# Editing a nanobody against a dienelactone hydrolase family protein

The target is a dienelactone hydrolase family protein from Bacillales, possibly just one domain of it: MLQILKNSSHLIIVIHEIYGINQHMENFCNLLSKQDFDVICPNLLEGEQPFNYSEEEIAYLHFMKNVGFSEAVRKIKNLLLDVKNEYEKNIFDWI

The starting nanobody, numbered sequentially along its chain, is: EVQLVESGGGLVQAGGSLRLSCVASGITISDSYLAWYRQPPGNERDWVATIYKDIIRYADSVKGRFTVSRDNAKNTLYLQMNSLEPEDTATYYCWDGDNKIWGQGTLVTVSS

Co-folded model of the target and the binder:
């Protein structure tokens, strides 16, 4: 899980692409944090290693065969429950 | 009926090696999306490795120490585990991603 916590009263939860938390996602989260947000990007993949953009087919199969939409949604819901008491809750970007 | 049966688990000292087997029936190993997972005691199941066609991927914690292979004639998936550490202690499962089927697991205990 990628976290950038600056003791902000506002949180953005970033949802990564099928490729996982790669350098692009890290750069994007860092840009958001510079706008005075706390930023959390949960890892929705099985395992921590992201895929390269050239690996679209196997990234898709990894998500569909090992992760699944139900598990991804469950992870996001649990994160929302964990943080809801800490923030005046705000909108999330979809990626 | 699809079945996956793991074997080869046991007690081994740190630095040792084990080879796990997953014998499949009801599927063809060469055509399948297959993975190894492990469940450490009291923890969630963790992804270890995936094999699909000629593509093999490993979790960072096992890369360089673990090797996946298959024997199509025996319809068997293997996990060769070298340089074992106490943190590798877990029940290891074979996963068929196509049919969403788990094996029963085989216990690996690594002593220090």
């Amino acid at each position: 899980m990628l976290q950038i916590l600056k003791n902000s009263s506002h949180l953005i939860i970033v949802i990564h692409e099928i490729y996982g938390i790669n350098q692009h996602m890290e750069n994007f989260c860092n840009l958001l944090s510079k706008q005075d947000f706390d930023v959390i990007c949960p890892n929705l993949l099985e395992g921590e290693q992201p895929f390269n953009y050239s690996e679209e087919e196997i990234a898709y199969l990894h998500f569909m065969k090992n992760v699944g939409f139900s598990e991804a949604v469950r992870k996001i819901k649990n994160l929302l429950l964990d943080v809801k008491n800490e923030y005046e809750k705000n909108i999330f970007d979809w990626i | 009926e699809v079945q996956l049966v793991e074997s080869g688990g046991g007690l081994v000292q740190a630095g040792g090696s084990l080879r796990l087997s997953c014998v499949a029936s009801g599927i063809t190993i060469s055509d399948s999306y297959l993975a190894w997972y492990r469940q450490p005691p009291g923890n969630e199941r963790d992804w270890v490795a995936t094999i699909y066609k000629d593509i093999i991927r490993y979790a960072d914690s096992v890369k360089g120490r673990f090797t996946v292979s298959r024997d199509n004639a025996k319809n068997t998936l293997y996990l060769q585990m070298n340089s074992l550490e106490p943190e590798d202690t877990a029940t290891y499962y074979c996963w068929d991603g196509d049919n969403k089927i788990w094996g029963q697991g085989t216990l690996v205990t690594v002593s220090s």

Every structure and outcome here is a computer prediction, and none is a laboratory measurement.

1. Q: What happens when binder Asp98, in CDR3, becomes Thr? A: Predicted binding is improved, and this candidate becomes the best design so far. The starting nanobody has no reliable modelled position on the target, whereas this one settles into place with Thr98 just brushing target Asn66. So faint a contact hardly explains the gain. Removing a negative charge may help, since the target surface is rich in glutamates.

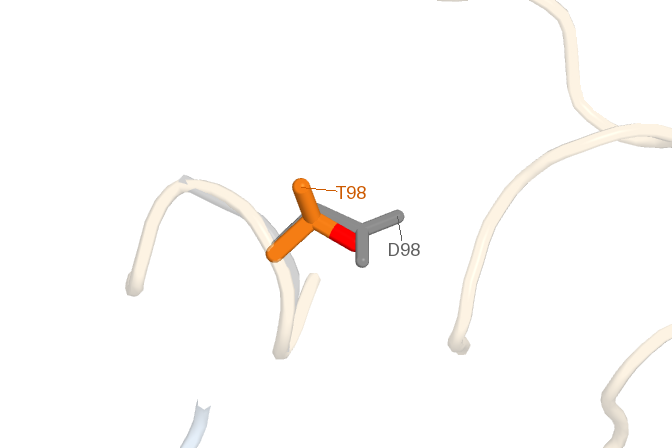
Asp98 to Thr, with the old side chain gray and the new one orange; target residues, blue in these close-ups, are too distant to appear. Here and below, any dashes link polar atoms that lie close in one sampled model; the discussion ignores those that don't recur across predictions.

2. Q: How does the design respond to Arg57 to Pro in CDR2? A: Computed binding goes down sharply, so Arg57 stays. The arginine forms salt bridges with target Glu48 and Glu55, hydrogen bonds to the backbone of target Gln49 and Pro50, and lies against target Phe51 and Ile58. With proline, no dependable complex emerges. Proline has no charge, reach or hydrogen bond donor, which probably leaves this acidic loop without its partner.

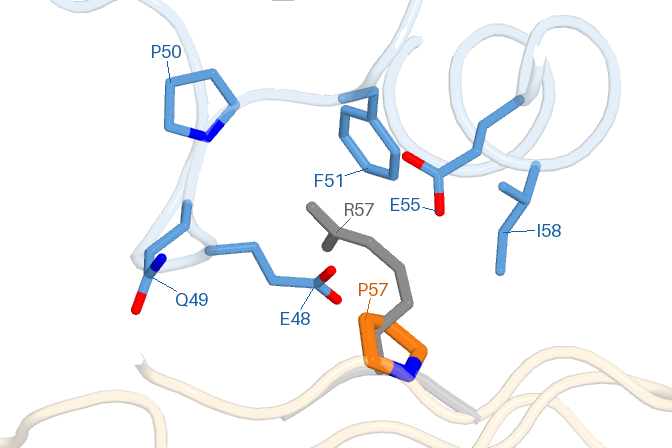
Arg57 to Pro, beside target Glu48, Gln49, Pro50, Phe51, Glu55 and Ile58.

3. Q: What comes of pairing Thr50 to Arg in CDR2 with Lys100 to Gln in CDR3? A: Predicted affinity decreases, and neither edit is kept. Thr50 hydrogen bonds to target Glu48 and Lys100 rests against target Asn66, but the candidate's placement is uncertain. Arginine might seem a natural match for a glutamate, yet it may be too long for a spot that threonine already reaches. The loss could equally come from the edit at position 100.

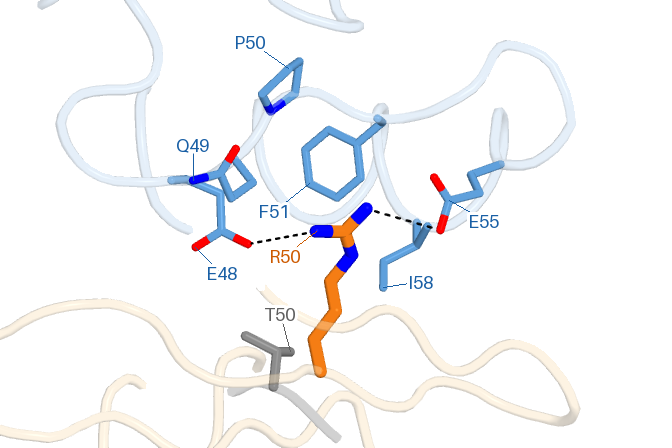
Thr50 to Arg, with target Glu48, Gln49, Pro50, Phe51, Glu55 and Ile58.

4. Q: And Thr50 to Ile on its own? A: This edit is predicted to be very damaging, and Thr50 remains. Isoleucine is branched like threonine, but it is larger and lacks the hydroxyl that bonds to target Glu48. The nanobody no longer finds a convincing position. The likely lesson is that this site needs a small polar group next to the target's carboxylate.

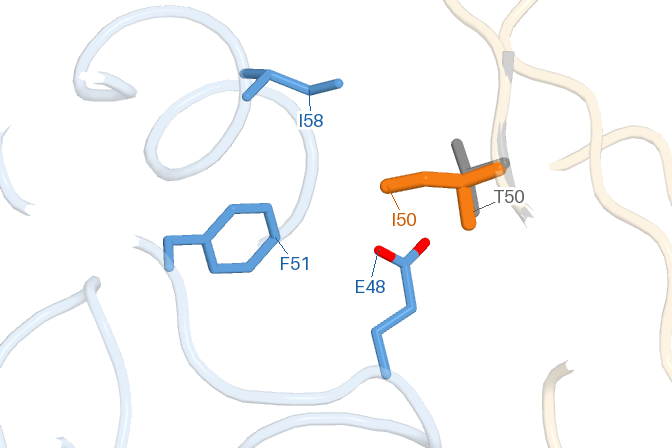
Thr50 to Ile, near target Glu48, Phe51 and Ile58.

5. Q: What is the effect of Tyr33 to Ala in CDR1 together with Arg57 to Asp? A: Predicted binding is greatly reduced, and both edits are dropped. Tyr33 hydrogen bonds to target Glu48 and His62 while its ring lies against Ile58, Leu61 and His62 of the target helix. Alanine can do little of that, and Asp57 would bring a negative charge to the two glutamates that arginine pairs with. Either edit could explain why the modelled complex becomes unreliable.

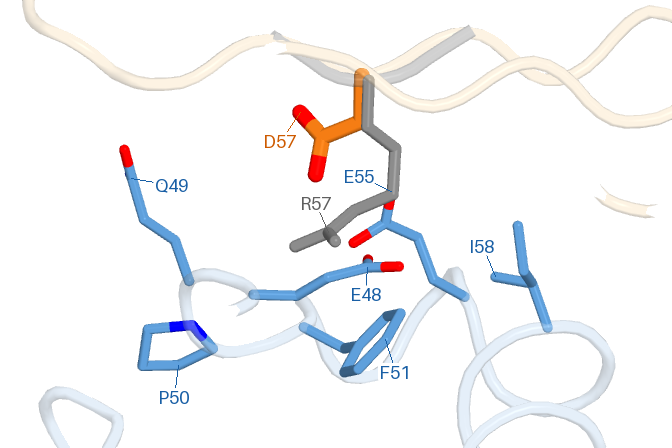
Arg57 to Asp, shown with target Glu48, Gln49, Pro50, Phe51, Glu55 and Ile58.

6. Q: How do the neighbouring CDR2 edits Tyr52 to His and Lys53 to Arg fare? A: Computed binding falls steeply, leaving the best design so far as it was. Tyr52 leans on target Leu61, and Lys53 only grazes target Glu57. After the edits, no binding arrangement is predicted with confidence. The more polar histidine may be a poorer neighbour for leucine, but its effect cannot be separated from that of the bulkier arginine.

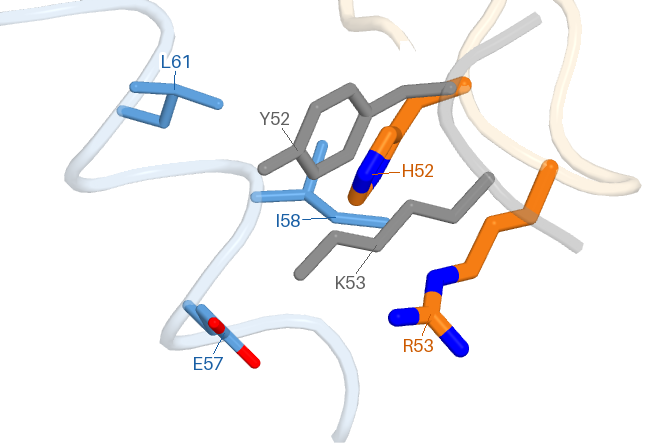
Tyr52 to His and Lys53 to Arg, by target Glu57, Ile58 and Leu61.

7. Q: What about Ile55 to Glu in CDR2, along with Gly97 to Ala in CDR3? A: Predicted affinity decreases a great deal, and the pair is discarded. Ile55 makes a hydrophobic contact with target Ile58, while Gly97 lies at the fringe of target Lys65 and Asn66. The candidate has no well-defined position. Glutamate plausibly suits this site badly, since it replaces a nonpolar side chain with a negative one near target Glu55, though Ala97 may contribute.

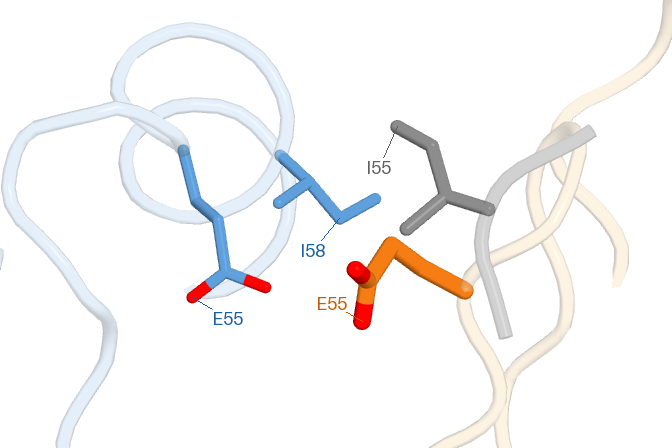
Ile55 to Glu, next to target Glu55 and Ile58.

8. Q: What does Lys100 to Arg do? A: Computed binding goes down a long way, so the lysine is retained. Lys100 sits against target Asn66, and with arginine the complex is no longer credibly placed. The positive charge is preserved, and that modest contact does not explain so large a loss. The shape of lysine may matter, which would also fit the earlier candidate containing Gln100.

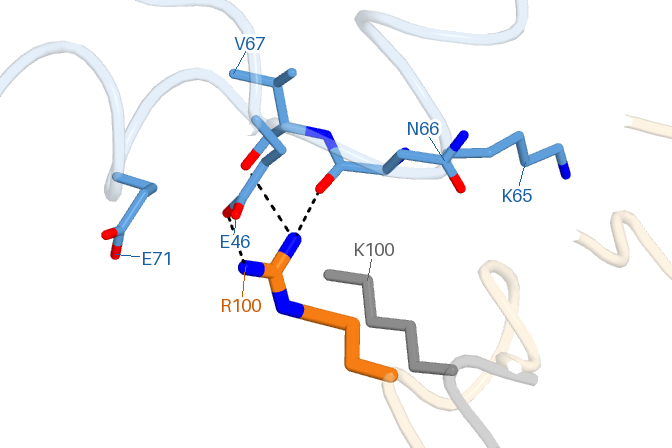
Lys100 to Arg, among target Glu46, Lys65, Asn66, Val67 and Glu71.

9. Q: Where does Tyr33 to Lys, combined with Gly97 to Ala, lead? A: The combination is predicted to be highly damaging and is not carried forward. Lysine could in principle pair with target Glu48, but it lacks the flat ring that Tyr33 lays against target Ile58, Leu61 and His62. No trustworthy pose results. Losing that ring is a reasonable explanation, although the methyl group added near target Lys65 and Asn66 by Ala97 could also play a part.

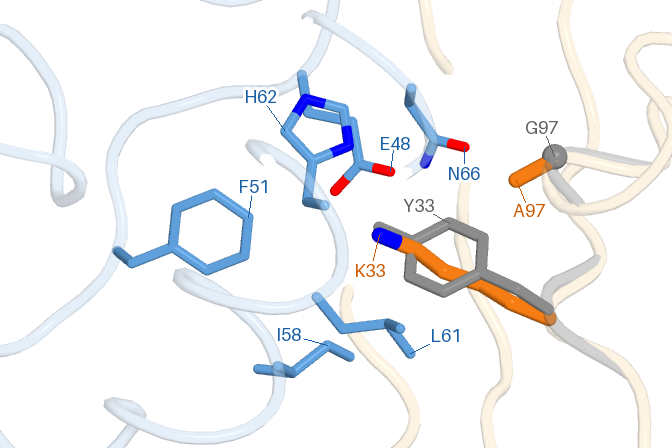
Tyr33 to Lys and Gly97 to Ala, with target Glu48, Phe51, Ile58, Leu61, His62 and Asn66.

10. Q: What follows from Arg57 to Phe? A: Predicted binding is much reduced, and arginine holds its place. Phenylalanine could plausibly lie against target Phe51 and Ile58, but it cannot form the salt bridges to target Glu48 and Glu55 or the hydrogen bonds to the loop backbone. The prediction fails to settle on a complex. As with proline and aspartate, the loss of that polar network is the likely cause.

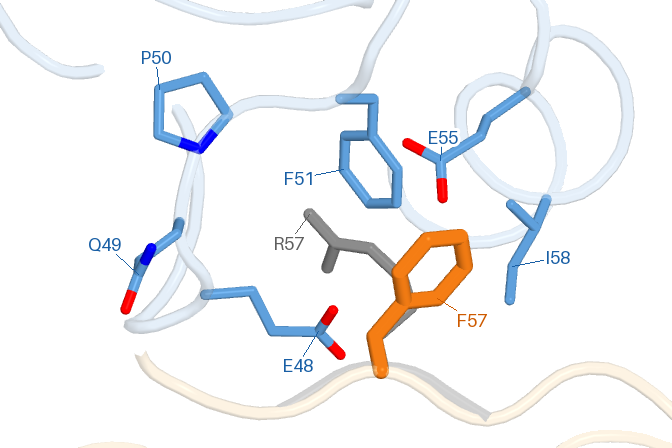
Arg57 to Phe, facing target Glu48, Gln49, Pro50, Phe51, Glu55 and Ile58.

11. Q: How does Tyr33 to Ser perform as a single edit? A: Predicted affinity drops heavily, so Tyr33 stays, and this time the loss belongs to that position alone. Serine keeps a hydroxyl, but probably holds it too close to the backbone to reach target Glu48 and His62. It also has no ring to cover target Ile58 and Leu61, and the nanobody's position becomes doubtful. Tyrosine appears to be needed for its length and surface as well as its polar tip.

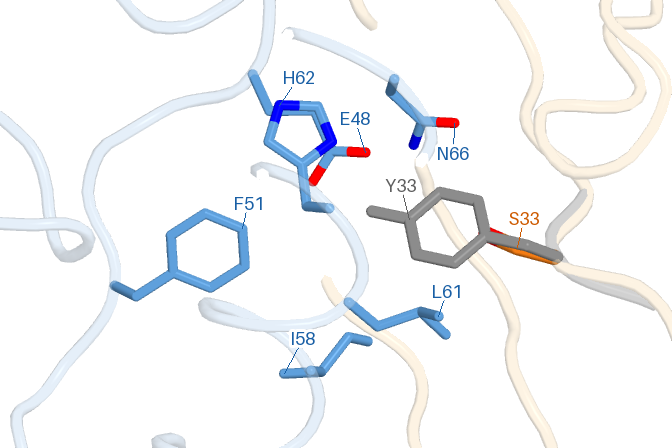
Tyr33 to Ser, near target Glu48, Phe51, Ile58, Leu61, His62 and Asn66.

12. Q: What happens with Gly97 to Ser? A: Computed binding goes up, giving a new best design so far. Where glycine only skimmed target Lys65 and Asn66, serine hydrogen bonds to Asn66. Binder Thr98 also gains a hydrogen bond to target Lys65, while binder Trp95 loses its contact with Asn66. A small hydroxyl side chain seems to suit this polar end of the helix, offering a bond that neither glycine nor alanine side chains can make.

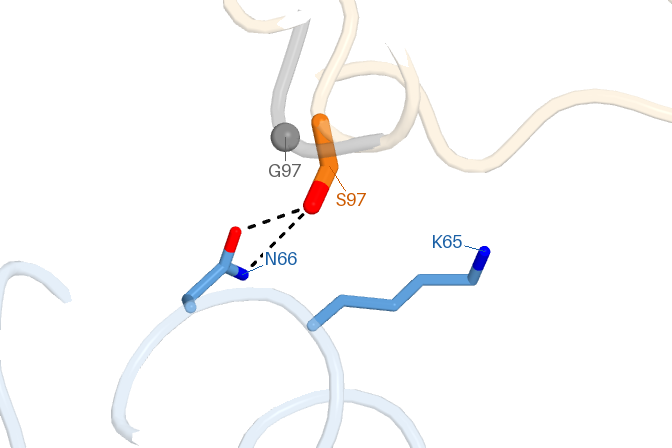
Gly97 to Ser, beside target Lys65 and Asn66.

13. Q: With Ser97 in place, what is the result of Tyr52 to Val? A: The edit is predicted to be advantageous and joins the best design so far. Tyrosine touched only target Leu61, whereas valine nestles against both Ile58 and Leu61. Binder Ile55 picks up a contact with target Glu57, and binder Tyr33 loses its contact with target Ile58. A compact nonpolar side chain may fit this hydrophobic patch more snugly than a tyrosine or histidine ring.

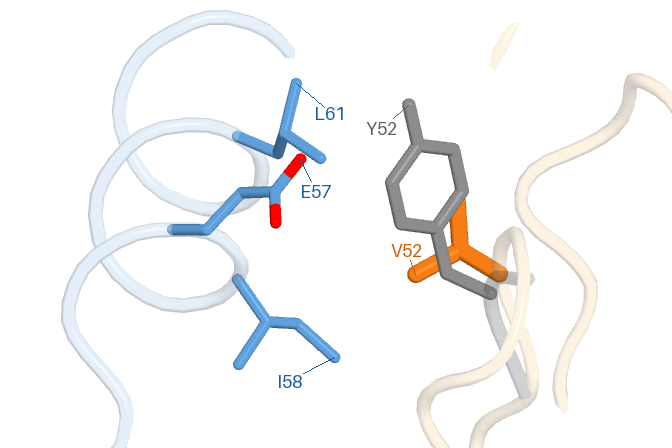
Tyr52 to Val, alongside target Glu57, Ile58 and Leu61.

14. Q: What do Tyr33 to Arg and Ser97 to Asn do together? A: Predicted binding is severely reduced, and both edits are set aside. In the best design so far, Tyr33 hydrogen bonds to target Glu48 and contacts target Leu61, His62 and Lys65, while Ser97 bonds to target Asn66. The candidate cannot be placed with any assurance. Another loss on replacing the tyrosine fits the earlier pattern, but the larger Asn97 might also crowd its site.

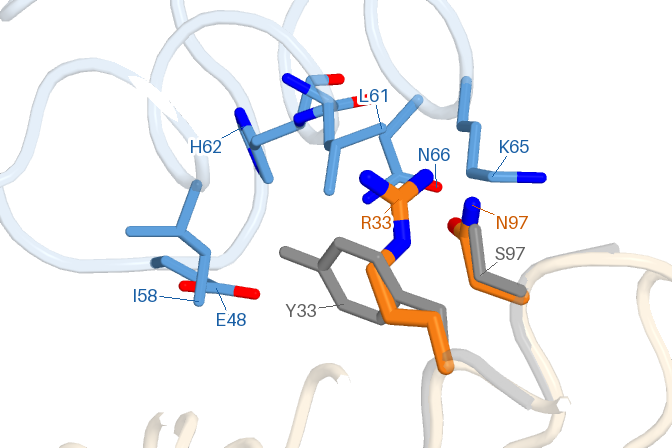
Tyr33 to Arg and Ser97 to Asn, with target Glu48, Ile58, Leu61, His62, Lys65 and Asn66.

15. Q: How does the design take Ile55 to Leu plus Trp95 to Phe in CDR3? A: Predicted affinity increases, and both edits enter the best design so far. Leu55 meets target Glu57 and Ile58, as isoleucine did. Trp95 had come back into contact with target Asn66, but Phe95 has no consistent partner on the target. Binder Tyr33 now lies against target Glu48, Ile58 and Asn66 and leaves Lys65. Two hydrogen bonds go: binder Ser97 to target Asn66, and binder Lys100 to the backbone of target Lys65. The gain may reflect better seating of Tyr33, but the contacts are mixed and neither edit can be credited alone.

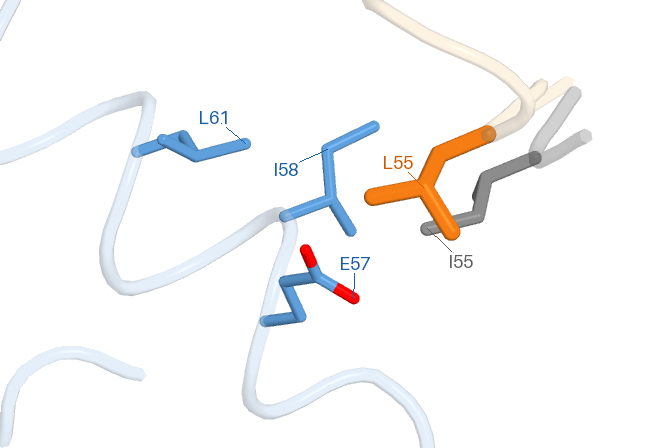
Ile55 to Leu, by target Glu57, Ile58 and Leu61.

16. Q: What is the outcome of Tyr33 to Arg with Arg57 to Lys? A: Computed binding goes down drastically, so neither edit is adopted. Tyr33 hydrogen bonds to target Glu48 and His62, and Arg57 ties together target Glu48, Glu55 and the loop backbone between them. With both replaced, the binding geometry is unresolved. Lysine keeps the charge but lacks arginine's broad, flat array of hydrogen bond donors, and Arg33 gives up the aromatic ring. Either or both could be responsible.

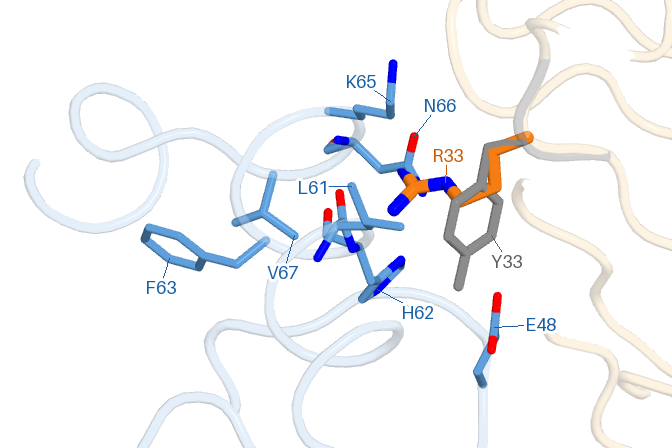
Tyr33 to Arg, amid target Glu48, Leu61, His62, Phe63, Lys65, Asn66 and Val67.

The best design overall is candidate 15, which carries Tyr52 to Val, Ile55 to Leu, Trp95 to Phe, Gly97 to Ser and Asp98 to Thr. Its predicted binding is greatly improved over the start, although the modelled interface is only moderately confident.

Its sequence is: EVQLVESGGGLVQAGGSLRLSCVASGITISDSYLAWYRQPPGNERDWVATIVKDLIRYADSVKGRFTVSRDNAKNTLYLQMNSLEPEDTATYYCFDSTNKIWGQGTLVTVSS

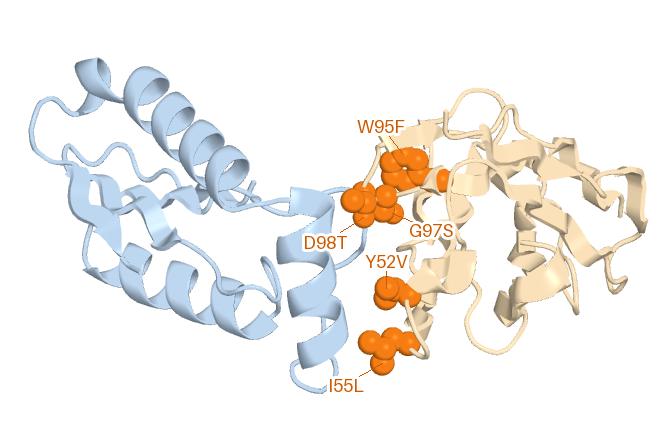
The final complex, with the target pale blue, the binder pale orange and the side chains that differ from the start as orange spheres.

So what does this target want from a binder? At its acidic loop, the predictions favor Arg57 to pair with target Glu48 and Glu55 and bond to the backbone. They also favor the small, polar Thr50 and the aromatic Tyr33, both hydrogen bonded to target Glu48, with the tyrosine reaching target His62 as well. The binder framework adds support, with Tyr37, Trp47 and Asp60 meeting the target stretch from Gly47 to Gln49.

Along the helix, the predictions favor aliphatic side chains at binder positions 52 and 55 over target Ile58 and Leu61, with binder Lys53 forming a salt bridge to target Glu57. Near target Lys65 and Asn66, they favor small, uncharged polar residues at positions 97 and 98, and lysine at 100. In the final model, binder Thr98 and Lys100 supply the hydrogen bonds to Asn66.

The predictions argue against replacing Tyr33 or Arg57, putting a larger or nonpolar residue at position 50, or swapping Lys100 even for arginine. Less directly, they also disfavor acidic side chains near the target's glutamates.